Engineer: A tryptophan sits on a loop among the helices of our target site, on a leucine rich repeat variant from Acidithiobacillaceae.

The target sequence, possibly a single domain, is: MQENANDLLEPWPSLELAARLDWALSPKLPAPYRQALLQEQWVQTRCYFARRTDLRPAEVEHFCKDPDYVVRLCMAKRPDLSPEQVAALCRDKDPNVRYAIARNALLSAEQRRQLLEDKDELVRQAAQKGPRPSQTRCRPGQVALYR

The starting minibinder, of 82 residues, is: MVSKEKLEEVKKEVVKKMKEILEKAKELDEDNFMMANYVVKMLEKYENPTKEELEFYVRFIIDFLNVSKEDKEELKNLLNEL

In silico complex, binder last:
Amino acid sequence: MQENANDLLEPWPSLELAARLDWALSPKLPAPYRQALLQEQWVQTRCYFARRTDLRPAEVEHFCKDPDYVVRLCMAKRPDLSPEQVAALCRDKDPNVRYAIARNALLSAEQRRQLLEDKDELVRQAAQKGPRPSQTRCRPGQVALYR
Amino acid sequence: MVSKEKLEEVKKEVVKKMKEILEKAKELDEDNFMMANYVVKMLEKYENPTKEELEFYVRFIIDFLNVSKEDKEELKNLLNEL
Repeated sequence: MQENANDLLEPWPSLELAARLDWALSPKLPAPYRQALLQEQWVQTRCYFARRTDLRPAEVEHFCKDPDYVVRLCMAKRPDLSPEQVAALCRDKDPNVRYAIARNALLSAEQRRQLLEDKDELVRQAAQKGPRPSQTRCRPGQVALYR
Repeated sequence: MVSKEKLEEVKKEVVKKMKEILEKAKELDEDNFMMANYVVKMLEKYENPTKEELEFYVRFIIDFLNVSKEDKEELKNLLNEL
């Protein structure tokens, strides 16, 4: 694909939902659109962007603090979390997030012991099952995503 | 131009089909079930979606779950009523 210095990007708010999702999955995502995705209102689109294997550390940090637990759940499945991010997700208020981090290979033995005593039964079961390997999916024309 | 009543009718059929798909996925794809179930519940509560928005929800479910060819075709056929 050729880049033209005079190309004008359509403003992010003007894009149709399908176009925003296509950009969230694109390996050729322009920098202004990458920035806009951090503030995207539709949770589905943030989830796709949050699953990208090429997120930058600041973007990982941003989505670990997302107000919607579903986005934080996507983050809890990632293999590139810092120990501080893992610890925060272990203490997440939403049991679905704690369930997901309980299955993450980055979980320490101490954190696993704590989650084995979690108030939520499904979180305890997840900690008992142990880590699940990180998996990716790459469809033609799209960036690779963590499943 | 498609009426709001027709869109809501199709949305209800789409949600019903998505719930059937979720029941299959619950047994086969536990990790993605929770995320997909959240999105289906959002759609169920979402009054008066546009056709574009409804199609967006369907695309998400198909991408997140191991949806059979038959279930994909049924979802697409429902959208084609719009």

Analyst: Every structure here is a computational estimate, as is every gain, loss or neutral effect. Binder helix 3 lies against that tryptophan, the target's W42, while helix 2 covers target V70 and L73. Each step changes the current lead, the best predicted binder so far.

Engineer: Binder D31 touches target K77 and forms a salt bridge with R132. What does D31→R do?

Analyst: Predicted binding stays about level, so the start remains the lead. Arginine hydrogen-bonds to target Q135, perhaps offsetting repulsion from R132.

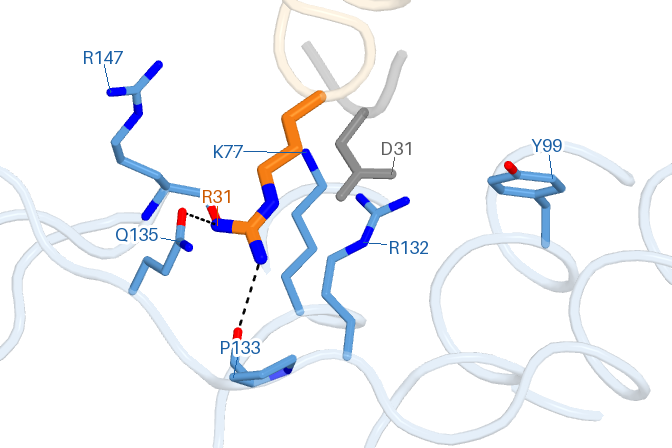
D31→R, old side chain gray and new orange, with target K77, R132 and Q135 in blue. Throughout, dashed lines are the polar contacts of just the one model drawn; the description keeps to bonds found in a majority of the models.

Engineer: What about M35→I with F56→Q? The methionine meets target V70, L73 and C74; the phenylalanine meets L17, L21, W42 and Q44.

Analyst: This is expected to be a stronger binder and becomes the current lead. Isoleucine keeps the same partners, glutamine rests on target L17 and A18, and binder Y57 and F60 reach target Q44 and C47, respectively. The helices may seat better, though neither change can be credited alone.

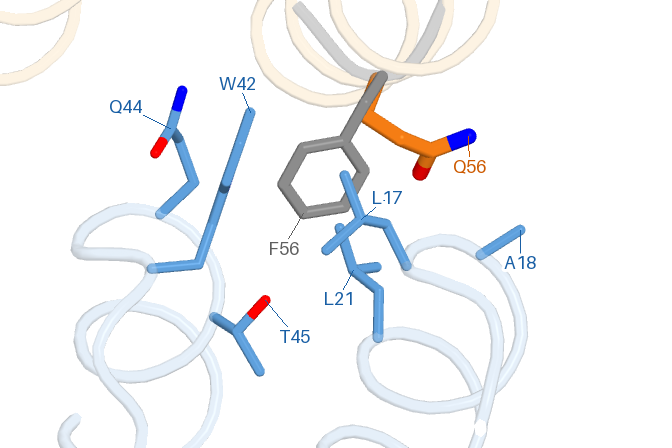
F56→Q beside target L17, A18 and W42.

Engineer: Binder Y38 hydrogen-bonds to target D68 and lies against Y69 and V70. Suppose we pair Y38→M with Q56→V, beside target L17 and A18?

Analyst: The pair is predicted to weaken binding. Methionine adds target L73 and N96 but loses D68, valine trades A18 for Q44, and binder V39 leaves target Q44. Either change could be responsible.

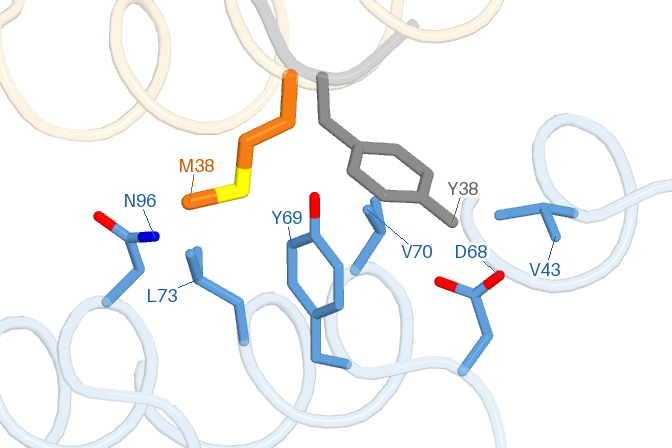
Y38→M among target D68, Y69, L73 and N96.

Engineer: And I35→T with F60→A? The isoleucine covers target V70, L73 and C74, the phenylalanine Q44, C47 and Y48.

Analyst: Expect a far weaker binder, with no reliable placement on the target. Stripping hydrophobic surface from both helices probably undermines the interface.

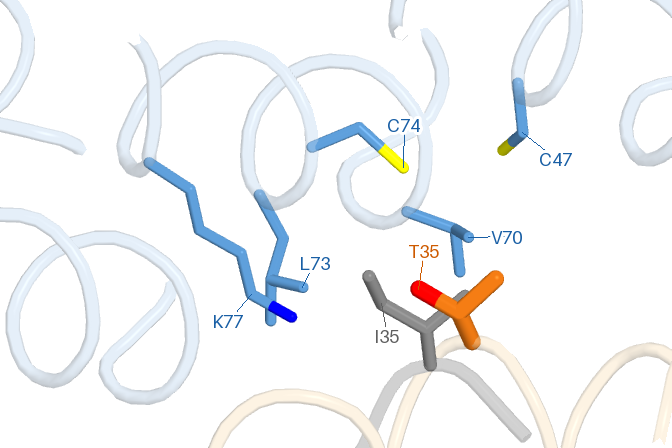
I35→T near target V70, L73 and C74.

Engineer: Binder M34 touches target L73, N96 and Y99. How does M34→I fare?

Analyst: It is predicted to leave binding much the same, so methionine stays. Isoleucine loses only target Y99, suggesting that contact is dispensable.

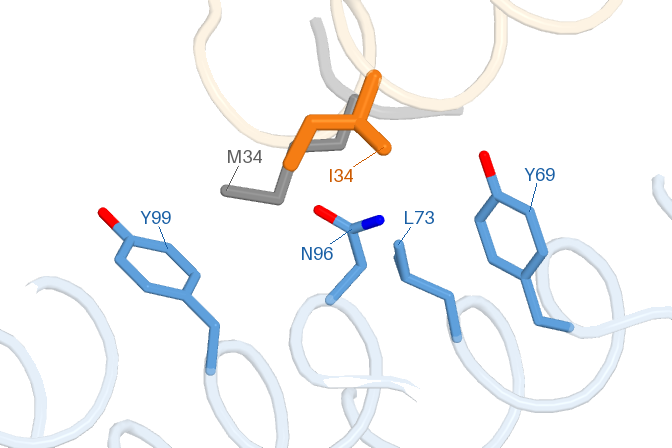
M34→I with target L73, N96 and Y99.

Engineer: Take E30→Q, E53→K, R59→N and F60→Y together. On the target, the first glutamate bonds to Y99, R103 and K129, and the second touches W42. The arginine meets L21 and D22, the phenylalanine Q44, C47 and Y48.

Analyst: This step is predicted to weaken binding greatly, and the modelled arrangement is uncertain. Lost salt bridges or a buried hydroxyl could contribute, but the causes can't be separated.

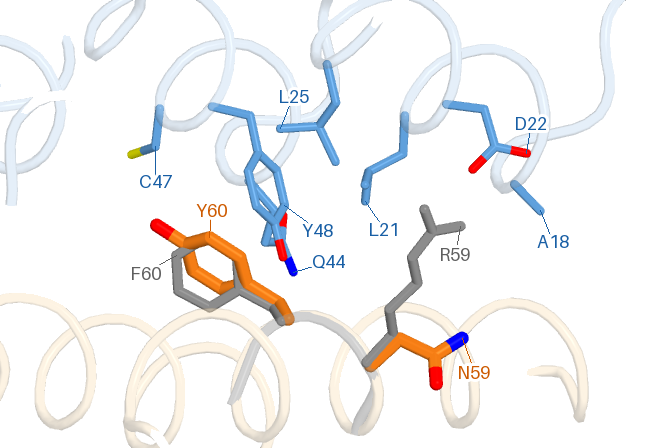
F60→Y and R59→N laid onto the earlier design's pose, near target D22, Q44 and Y48.

Engineer: Binder N32 hydrogen-bonds to target K77. What happens with N32→R?

Analyst: It is expected to be a much weaker binder. The hydrogen bond disappears, and arginine approaches target R147, which loses its salt bridge to binder D29. Repulsion in this positive patch is the likely cause.

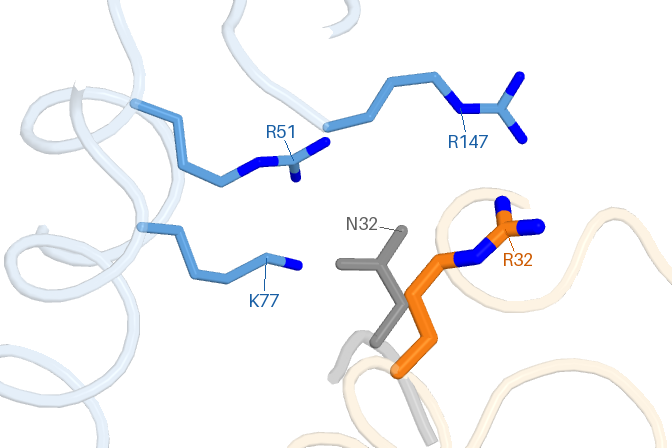
N32→R among target R51, K77 and R147.

Engineer: What follows from Y38→K with Y57→I? The first tyrosine bonds to target D68 and rests on Y69 and V70; the second lies against target W42 and Q44.

Analyst: They are predicted to weaken binding greatly, leaving no dependable picture of the complex. Losing two aromatic rings, or placing a charge against a hydrophobic patch, may be the reason, but neither change can be blamed alone.

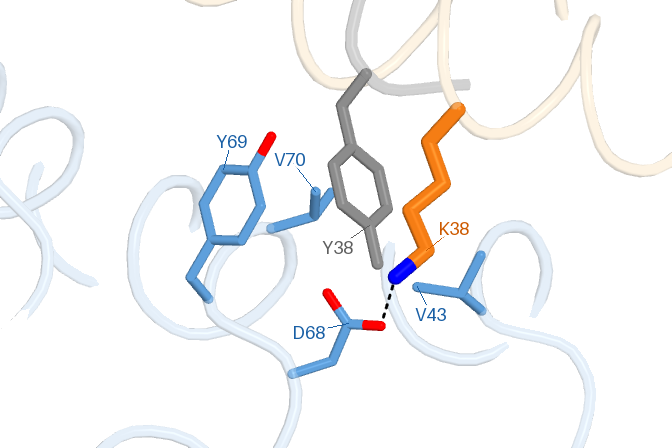
Y38→K near target V43, D68, Y69 and V70.

Engineer: Binder E52 sits against the like-charged target E16 and hydrogen-bonds to L17's backbone; binder E53 touches target W42. How about E52→D with E53→Q?

Analyst: Together they are predicted to weaken binding. Aspartate stays near target E16 without the backbone bond, and glutamine touches L17 and W42. These contacts don't settle which change matters.

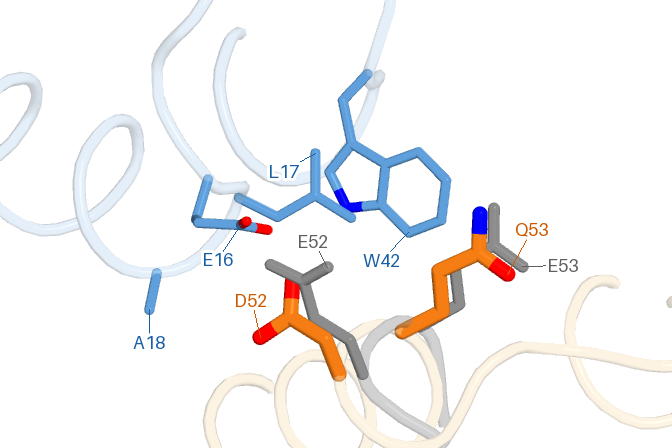
E52→D and E53→Q beside target E16, L17 and W42.

Engineer: And N32→Y with E52→I, replacing the side chains that bond to target K77 and L17?

Analyst: A weaker binder is expected. Tyrosine lies against target R147 and bonds to its backbone, while isoleucine only grazes E16 and A18. The new contacts apparently don't repay those lost.

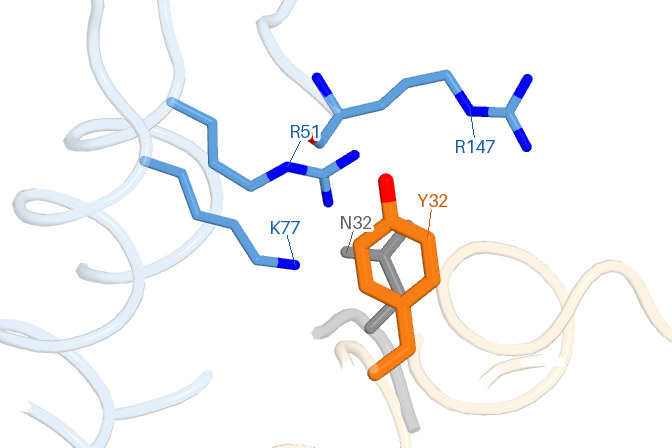
N32→Y near target R51, K77 and R147.

Engineer: What of E52→D alone, at that contact with target E16 and L17?

Analyst: It is predicted to strengthen binding and is carried forward. Aspartate remains near target E16 but loses the packing and backbone bond. Binder N32 switches from target K77 to R51, and binder Q56 gains target L21. The shorter side chain may let the binder resettle. This also implicates E53→Q in the earlier pair's decline.

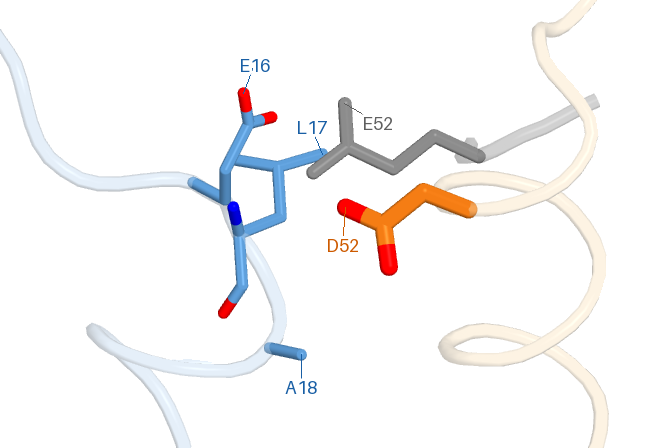
E52→D beside target E16, L17 and A18.

Engineer: Next come V14→L, L28→E, D31→E and K76→R. Of these binder residues, only D31 has a steady partner, target K77.

Analyst: The result is expected to be a stronger binder, and all four changes enter the current lead. Binder E31 reaches target L73, K77, Y99 and A100, and binder N32 regains target K77. Glutamate's extra length plausibly helps, though the other changes may contribute.

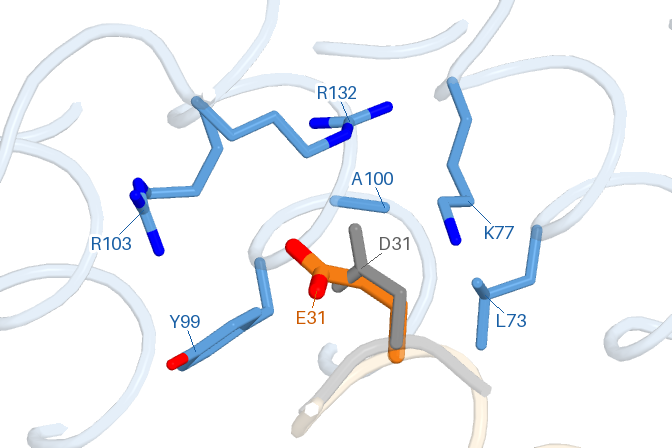
D31→E among target L73, K77, Y99 and A100.

Engineer: Binder E30 now touches target Y99 and pairs with K129, while binder Y46 has no lasting target contact. What do E30→P and Y46→R do?

Analyst: They are predicted to strengthen binding, and both are kept. Proline retains target Y99 without the salt bridge, and arginine finds no steady partner. The contacts don't explain the gain, though proline might stabilize the start of helix 2.

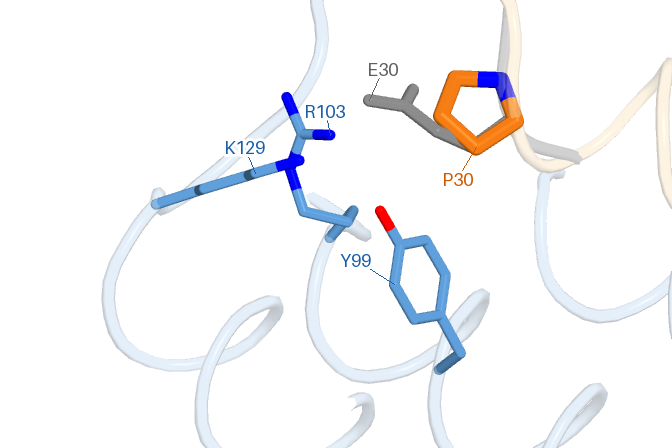
E30→P with target Y99, R103 and K129.

Engineer: Consider N32→W with N66→D. The first asparagine bonds to target K77; the second just brushes R147.

Analyst: That design is expected to be a weaker binder. Tryptophan lies against target R51, K77 and R147, aspartate has no stable contact, and binder F60 and F64 both lose target C47. The bulky ring may displace helix 3.

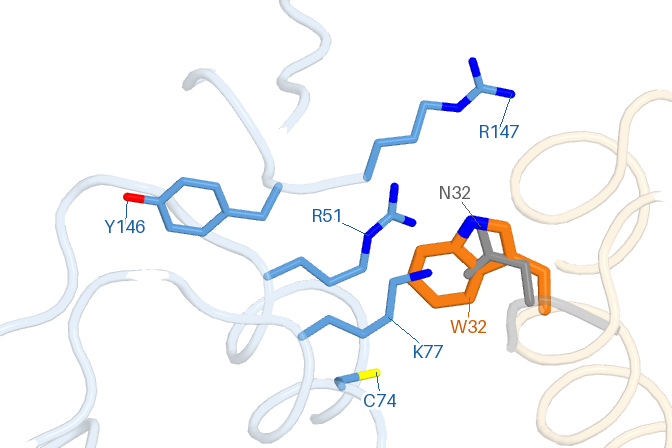
N32→W among target R51, K77 and R147.

Engineer: How about E31→D, V39→F, Q56→V and R59→D? On the target, the glutamate now also pairs with R103 and R132, and the valine touches Q44. The glutamine meets L17, A18 and W42, the arginine L21 and D22.

Analyst: These are predicted to weaken binding sharply. Binder D31 keeps only target K77 and R132, V56 loses target W42, and D59 loses both partners. Phenylalanine gains target V43, C47 and V70, but binder M42 leaves target V43. Lost salt bridges and crowding are both plausible causes.

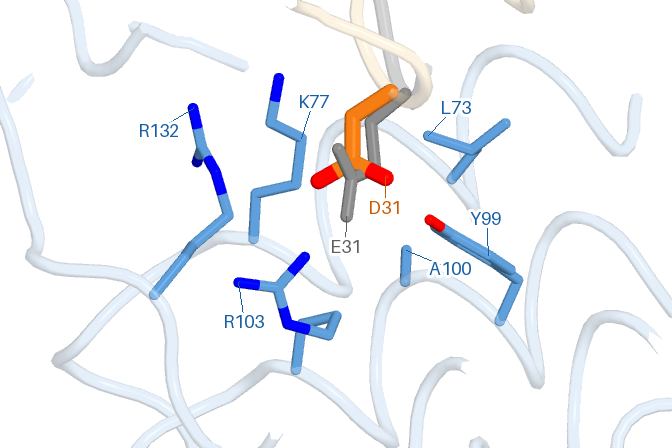
E31→D near target K77, R103 and R132.

Engineer: Y38→F removes the hydroxyl that bonds to target D68. Does that matter?

Analyst: Binding is predicted to hold about steady, and the lead keeps tyrosine. Phenylalanine rests on target V43, Y69 and V70, so the ring seems to matter more than the hydrogen bond.

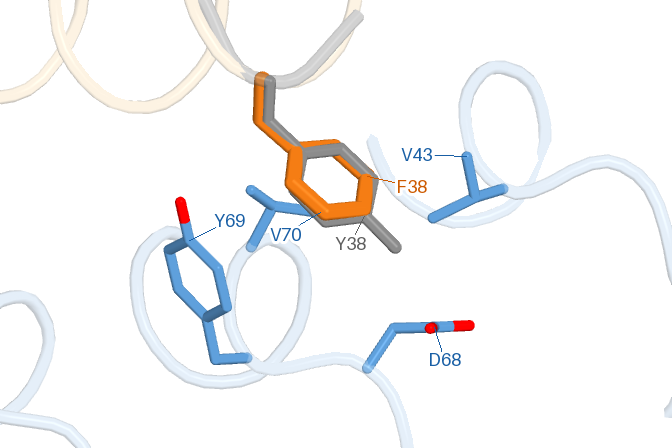
Y38→F with target V43, D68, Y69 and V70.

Engineer: And D29→G, I35→Y, R59→M and F64→N? The aspartate now lacks a steady partner. On the target, the isoleucine covers V70 and L73, the arginine L21 and D22, and the phenylalanine C47, Y48 and R51.

Analyst: A far weaker binder is expected. Tyrosine hydrogen-bonds to target R51 and asparagine to Y48 and R51, while methionine keeps L21 but loses D22. The new polar bonds probably can't replace the lost packing and salt bridge.

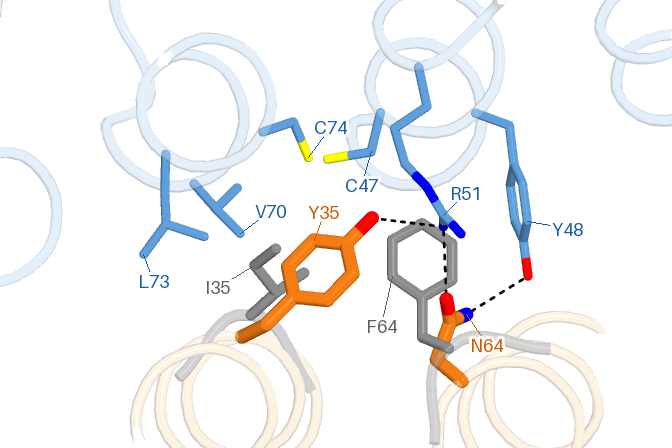
I35→Y and F64→N among target Y48, R51, V70 and C74.

Engineer: Which design comes out best?

Analyst: The one carrying V14→L, L28→E, E30→P, D31→E, M35→I, Y46→R, E52→D, F56→Q and K76→R. Its interface is confidently modelled, and it is expected to be a far stronger binder than the start.

Its sequence is: MVSKEKLEEVKKELVKKMKEILEKAKEEDPENFMIANYVVKMLEKRENPTKDELEQYVRFIIDFLNVSKEDKEELRNLLNEL

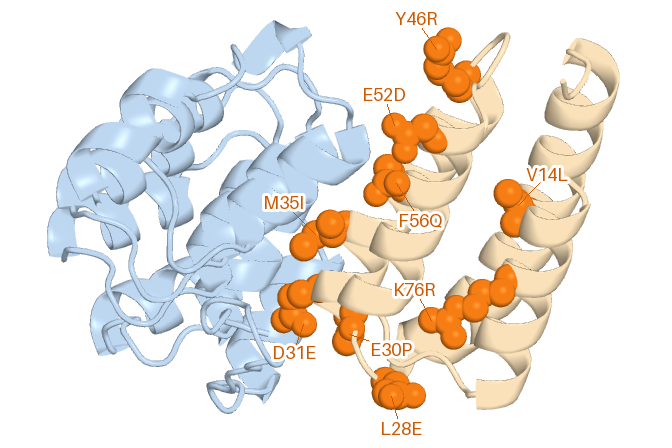
The final complex, target pale blue and binder pale orange, with changed side chains as orange spheres.

Engineer: So what does this target want?

Analyst: The predictions favor a hydrophobic center: binder I35 on target V70 and L73, an aromatic ring at 38 on target Y69 and V70, and binder F60 and F64 on target C47 and Y48. Around it, they favor binder E31 reaching target R103 and R132, a small polar N32, a short D52, E53 beside target W42, and R59 paired with target D22. Binder P30 and Q56 also suit it, while position 34 accepts methionine or isoleucine.

They disfavor positive or bulky side chains at 32, small or polar replacements in the center, and loss of the arginine at 59. Many of these preferences rest on combined changes, so they are less certain than those seen singly.